# Reading a nanobody interface, mutation by mutation

The starting design is a 121-residue nanobody modelled against a DUF1805 domain-containing protein from Anaeramoeba flamelloides.

Target sequence: MSIKKYVYEKIDLKLPLLIIKAKNGLLGCGYLNIETFNKTGESCAIVSGVSTHESMFEALVKFVSKAAQEKGVEKGMTGLEALELMNL

Starting nanobody: QVQLQESGGGLVQAGGSLRLSCAASGRTSSIRSAGWFRQAPGKEREFVAAINLRTGSTNYADSVKGRFTISRDNAKNTVYLQMNSLKPEDTAVYYCAAYGYDSSGILQRYWGQGTQVTVSS

A model of the two together, with the target as the first chain:
Amino acid sequence: MSIKKYVYEKIDLKLPLLIIKAKNGLLGCGYLNIETFNKTGESCAIVSGVSTHESMFEALVKFVSKAAQEKGVEKGMTGLEALELMNL
Amino acid sequence: QVQLQESGGGLVQAGGSLRLSCAASGRTSSIRSAGWFRQAPGKEREFVAAINLRTGSTNYADSVKGRFTISRDNAKNTVYLQMNSLKPEDTAVYYCAAYGYDSSGILQRYWGQGTQVTVSS
């Protein structure tokens, strides 16, 4: 089940590449590198150990881009909490 | 709303251990995750460890992985940080943090007042 205000992206690799997009940033899985988003200025939070978009909501944020940090996103919050901050 | 109180800090020799506690009171049922941050003098506050209070999943900073263990006792509304193999670089004020929603459904961040950990060489 998905929350309608977010856009969901999945690429089926050996492990799924998962992205959930909010209005002003994204929540990504462990395939993504946070330093790339620091270079682009994008708001991004990364969770790991996830196999579905649904599991990303409860996963703990492990990496936070600088732009996401400025929106109040922090390591240790849940993915849903990070998405809500990036959707403001 | 939610108050956090840290305890268990102190002075310890390098190689030693300490156990920190963070007790929550107030509207604790709204808290979804909790963790520890630390701040050494003249440095920015940095993430140490976090736990999802529902699932028990944990995250650690690379600098503490393998040495520190975060755990919870949901019945006591308490989160623990077991710190082993302590190094002088671990010297800092340790802050408990918690994340959850207030009565209006707005995401809130709660902080304790901090507890000093000093690791002597």

Structures and mutation effects here are all computed predictions, not measurements. Numbering is sequential along each chain, without an antibody scheme.

The nanobody's CDR2 loop lies against target E58, L60 and V61. CDR1 reaches target G76 and E81, framework F47 rests on target K75, and CDR3 meets target E74, M77, E81, E84 and L85. Each trial mutates the nanobody's parent sequence, meaning the best design so far.

## Trial 1: S33A + R54K + T58N + N59Y

S33 in CDR1 hydrogen-bonds to the backbone of target G76. In CDR2, R54 forms a salt bridge with target E58, T58 grazes target L60, and N59 bonds to the backbone of target L60 and V61. What happens when all four change?

Prediction: The variant is expected to be a much weaker binder, and no reliable pose emerges. Lost hydrogen bonds could be responsible, but no single mutation can be blamed.

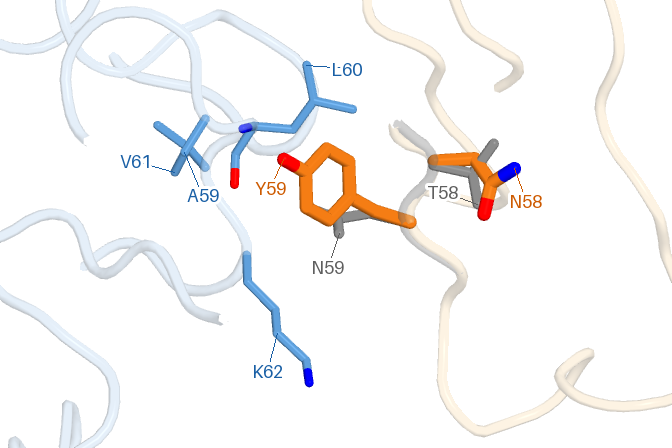
N59Y and T58N overlaid on the parent's pose near target A59 to K62, with old side chains gray, new ones orange and target residues blue. Only one of the repeated predictions is pictured each time, with dashes for its possible hydrogen bonds; the discussion ignores those that don't recur across predictions.

## Trial 2: I51Y

I51 in CDR2 only brushes target L60. What does an aromatic ring do here?

Prediction: The effect is negative. The nanobody docks differently, and Y51 makes no lasting target contact. The ring may disturb the loop's own packing.

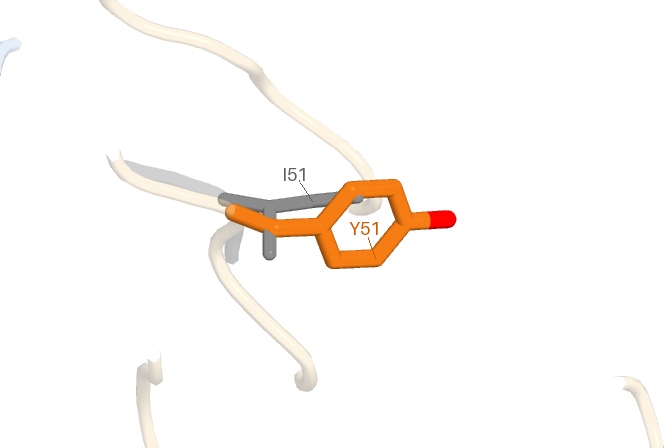
I51Y with the parent overlaid on the variant's pose and no target residue close enough to draw.

## Trial 3: I31V + N52S + Y99N + Q108K

I31 in CDR1 and Q108 in CDR3 have no steady target contact. N52 bonds to the backbone of target E58 and lies against L60, while Y99 in CDR3 bonds to target E74 and lies against M77. How does this combination fare?

Prediction: It is expected to enhance affinity greatly and becomes the parent sequence. S52 keeps touching target L60, N99 sits against target M77 and E81, and V31 and K108 make no steady contact. Smaller side chains may allow a closer fit, though the credit cannot be divided.

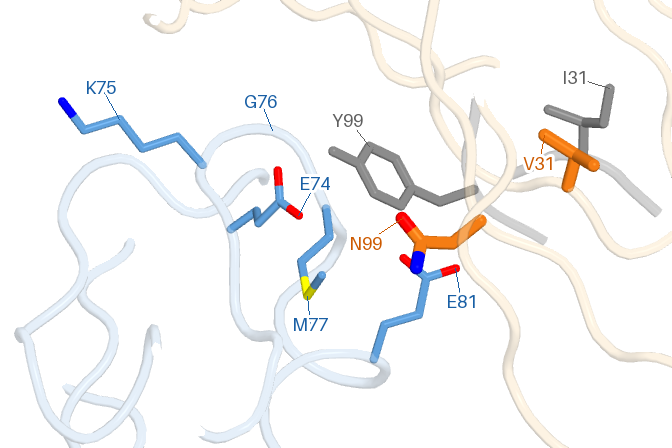
Y99N and I31V with target E74 to M77 and E81.

## Trial 4: I106R

I106 in CDR3 has no consistent target partner. Does a positive charge here matter?

Prediction: The mutation is predicted to improve binding and is carried forward. R106 also lacks a steady partner, but nanobody R32 now leans on target T78. Longer-range attraction to the site's glutamates is a possible explanation.

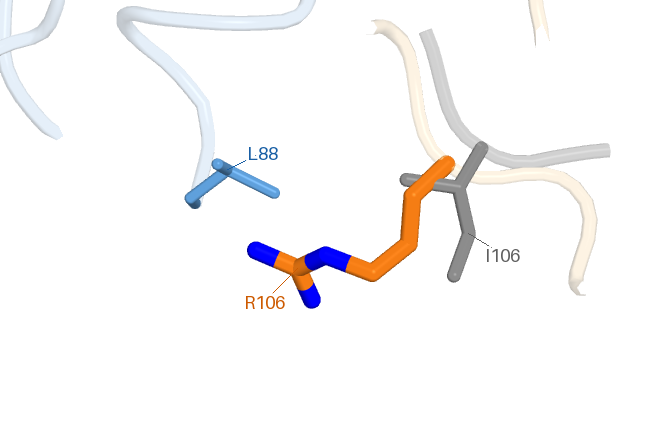
I106R with target L88.

## Trial 5: L107Y

L107 in CDR3 nestles against E81 and L85 on a target helix. How does tyrosine compare?

Prediction: A much weaker binder is expected, with no dependable pose. The spot probably suits leucine's shape too closely to accept a broad ring.

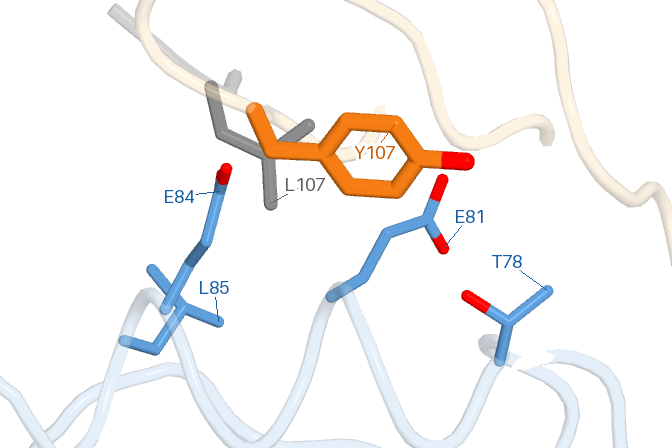
L107Y overlaid on the parent's pose beside target T78, E81, E84 and L85.

## Trial 6: L107I

Isoleucine matches the size of L107, still against target E81 and L85, but branches nearer the backbone. What follows?

Prediction: The swap is expected to reduce affinity. I107 touches target E81 and E84 but misses L85, and nanobody N99 loses the parent's hydrogen bond to E81. Shape seems to matter alongside hydrophobicity.

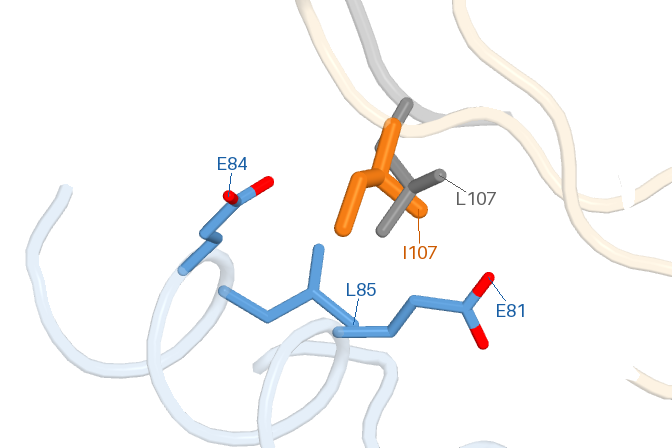
L107I with target E81, E84 and L85.

## Trial 7: I51L

The reverse exchange comes at I51, which grazes target L60. What is its effect?

Prediction: The effect is strongly negative. L51 still grazes L60, while nanobody R32 leaves target T78 and N59 gains a bond to the backbone of target V61. These small shifts do not explain so large a drop.

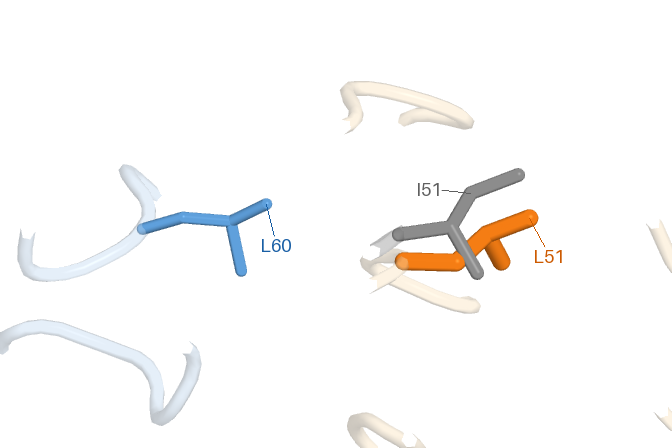
I51L with target L60.

## Trial 8: S52N + R54Y + S57R + T58V

In CDR2, S52, S57 and T58 lightly touch target L60, and R54 pairs with target E58. How does the reworked loop perform?

Prediction: The set is predicted to impair binding severely. N52 bonds to target E58 and R57 to the backbone of target G49, but Y54 has no steady contact. Nanobody S33 and N59 also lose their backbone bonds to target G76 and L60. The new contacts apparently fail to offset these losses.

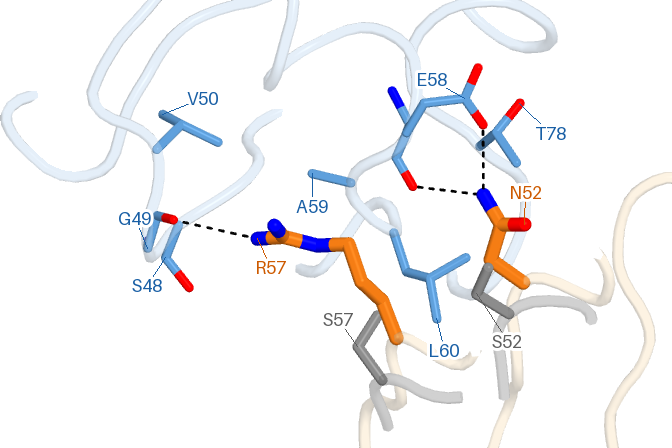
S57R and S52N with target S48 to V50, E58 to L60 and T78.

## Trial 9: R54Y

Now only R54, the salt-bridge partner of target E58, changes. What does tyrosine do alone?

Prediction: Affinity is expected to fall sharply. Y54 lies against E58 but cannot complement its negative charge, which suggests that the salt bridge matters.

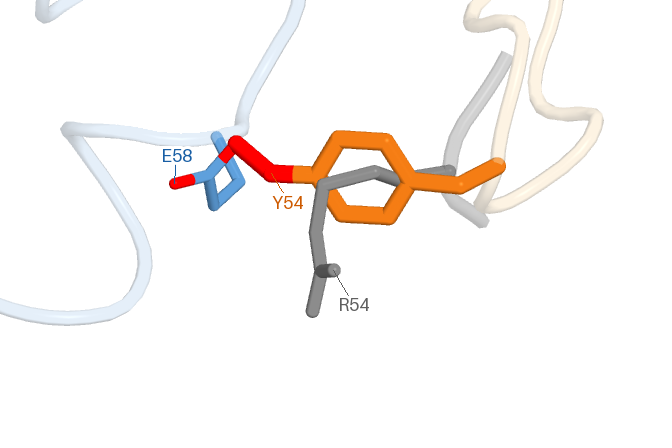
R54Y with target E58.

## Trial 10: N99P

N99 rests on target E81 and hydrogen-bonds to it. How does proline fare?

Prediction: This variant is expected to be a far weaker binder. P99 touches target M77 and E81 without the hydrogen bond, and nanobody R32 loses target T78. Proline may also constrain CDR3 unfavorably.

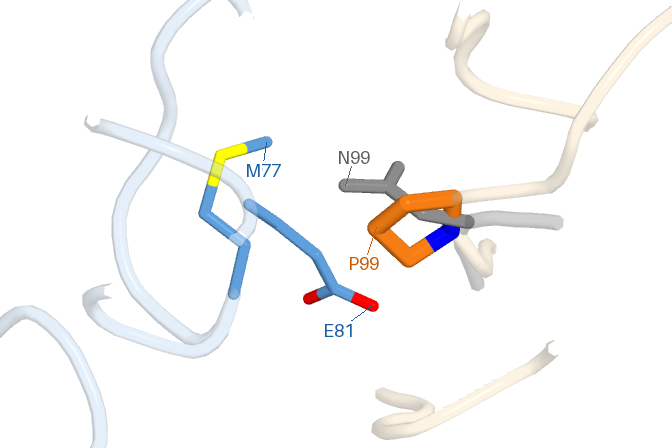
N99P with target M77 and E81.

## Trial 11: L107K

L107 contacts both acidic E81 and nonpolar L85 on the target. What does lysine make of these neighbors?

Prediction: The effect is heavily negative, and the pose becomes uncertain. As with the other replacements here, losing leucine's nonpolar fit is the likely cost, which nearby glutamates do not seem to repay.

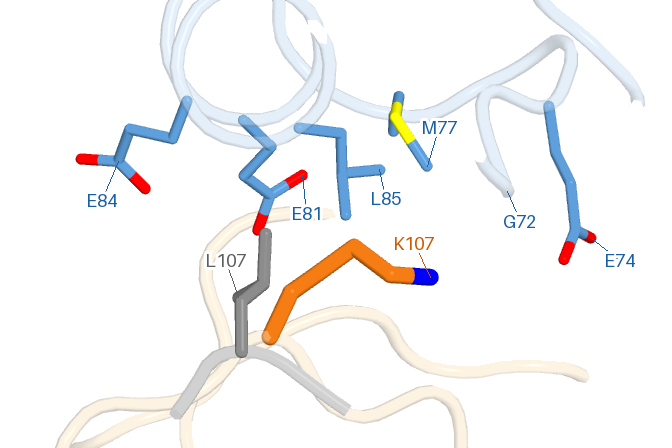
L107K with target G72, E74, M77, E81, E84 and L85.

## Trial 12: S52N + S57I + R106I + K108R

S52 skims target E58 and L60, S57 skims L60, and R106 and K108 have no steady partners. What do these mutations do together?

Prediction: They are expected to reduce affinity. N52 bonds to target E58 and I57 lies against E58 and L60, but nanobody S33 and N99 lose their bonds to target G76 and E81. Undoing I106R may contribute, although its share is not isolated.

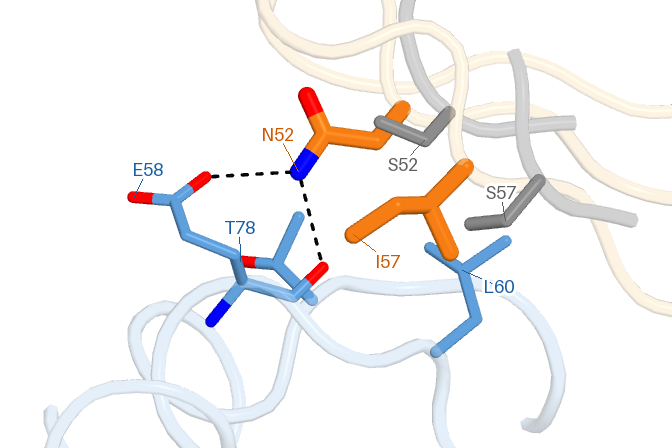
S52N and S57I with target E58, L60 and T78.

## Trial 13: R32G

R32 in CDR1 began paired with target E81, but now pairs with target E58 and leans on T78. What if its side chain is removed?

Prediction: Binding is predicted to be greatly impaired. G32 only grazes target T78 and E81, and the hydrogen bonds of nanobody S33, N59 and N99 shift or vanish. The arginine probably helps position the whole interface.

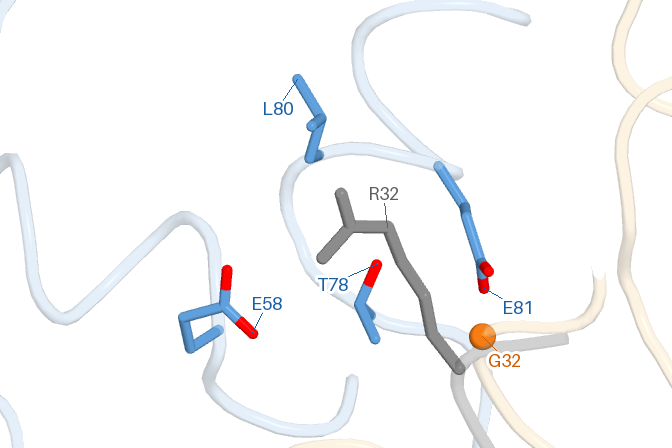
R32G with target E58, T78, L80 and E81.

## Trial 14: Y101R

Y101 in CDR3 lies against target E84 and hydrogen-bonds to it. How does arginine compare?

Prediction: The variant is expected to be a stronger binder and becomes the parent sequence. R101 forms a salt bridge with E84, plausibly a better match for a carboxylate than tyrosine's neutral hydroxyl.

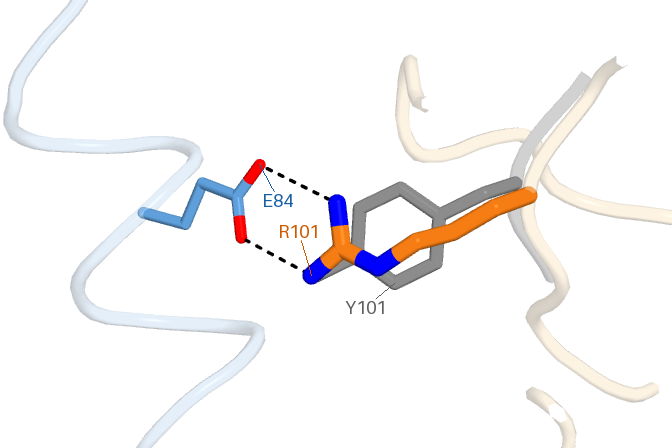
Y101R with target E84.

## Trial 15: R109T

R109 in CDR3 lies along target E74 and forms a salt bridge with it. What does a short polar residue do?

Prediction: The mutation is predicted to impair binding. The pose changes, with T109 bonding to the backbone of target G76 and T78. The lost charge pair may have helped orient the nanobody.

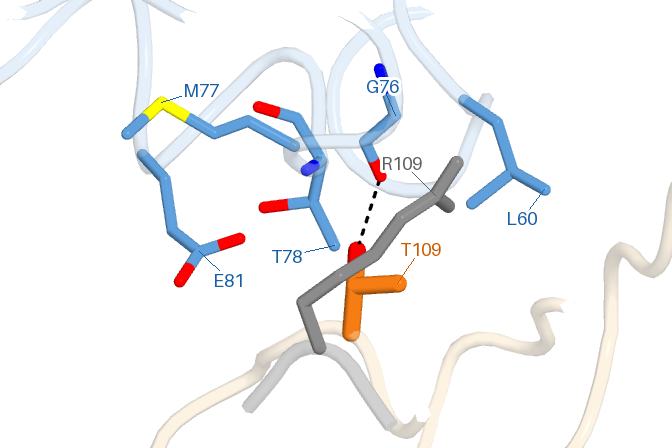
R109T near target L60, G76 to T78 and E81, with the parent overlaid on the variant's pose.

## Trial 16: S33R + A50F + S52N + T58V

S33 and A50 both meet target G76, while S52 and T58 touch target L60. How does the interface respond?

Prediction: Affinity is expected to drop steeply, and no trustworthy pose is found. Arginine and phenylalanine might crowd target G76, but neither is tested alone.

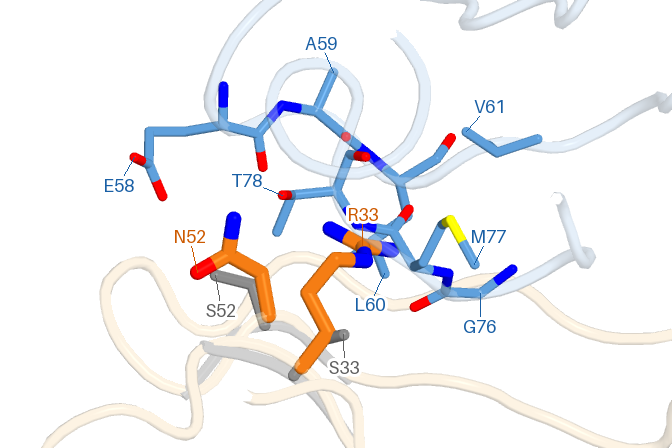
S33R and S52N overlaid on the parent's pose near target E58 to V61 and G76 to T78.

## Trial 17: N59P

N59 in CDR2 rests on target L60 and bonds to its backbone. What changes with proline?

Prediction: The effect is strongly negative. P59 touches target L60 and K62 but cannot donate a hydrogen bond. Nanobody A50 and N99 also lose their contacts with target G76 and E81, suggesting a wider disturbance.

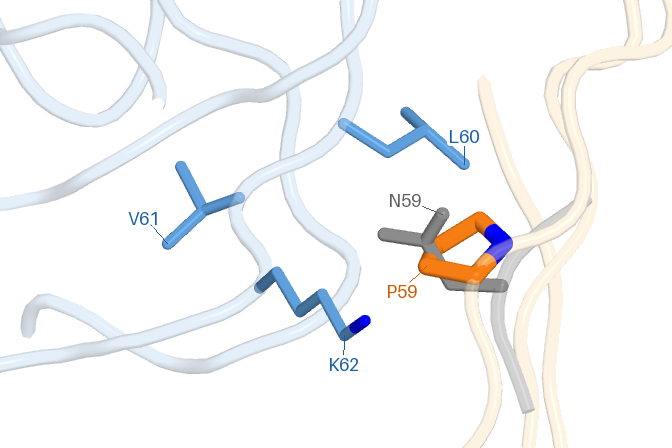
N59P with target L60, V61 and K62.

## What this target wants

The best design comes from trial 14 and carries I31V + N52S + Y99N + Y101R + I106R + Q108K. It has a confidently modelled interface and is expected to be a much stronger binder than the start.

Final nanobody: QVQLQESGGGLVQAGGSLRLSCAASGRTSSVRSAGWFRQAPGKEREFVAAISLRTGSTNYADSVKGRFTISRDNAKNTVYLQMNSLKPEDTAVYYCAANGRDSSGRLKRYWGQGTQVTVSS

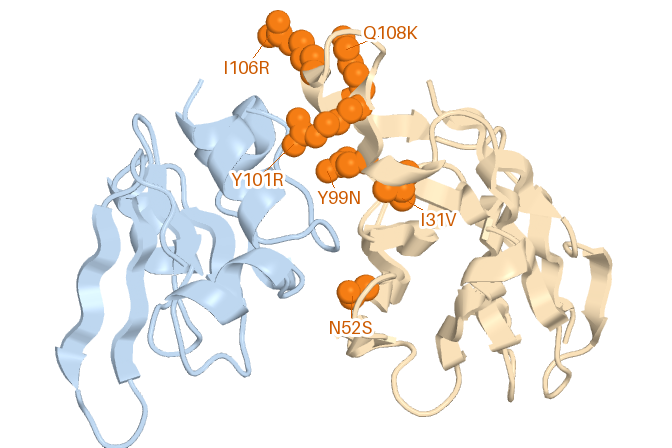
The final complex, with the target pale blue, the nanobody pale orange and the mutated side chains as orange spheres.

The predictions favor arginines facing the target's glutamates: R32 and R54 at E58, R101 at E84 and R109 at E74. Nanobody R106 also helps, despite having no steady contact.

They favor leucine at nanobody position 107 against target L85, and hydrogen-bonding asparagines at 59 and 99 for the target's L60 backbone and E81. Small residues at 33, 50 and 52 appear suitable, though that evidence comes only from combined mutations.

They argue against removing the salt bridges, placing proline at 59 or 99, or replacing nanobody I51 or L107, even with an isomer.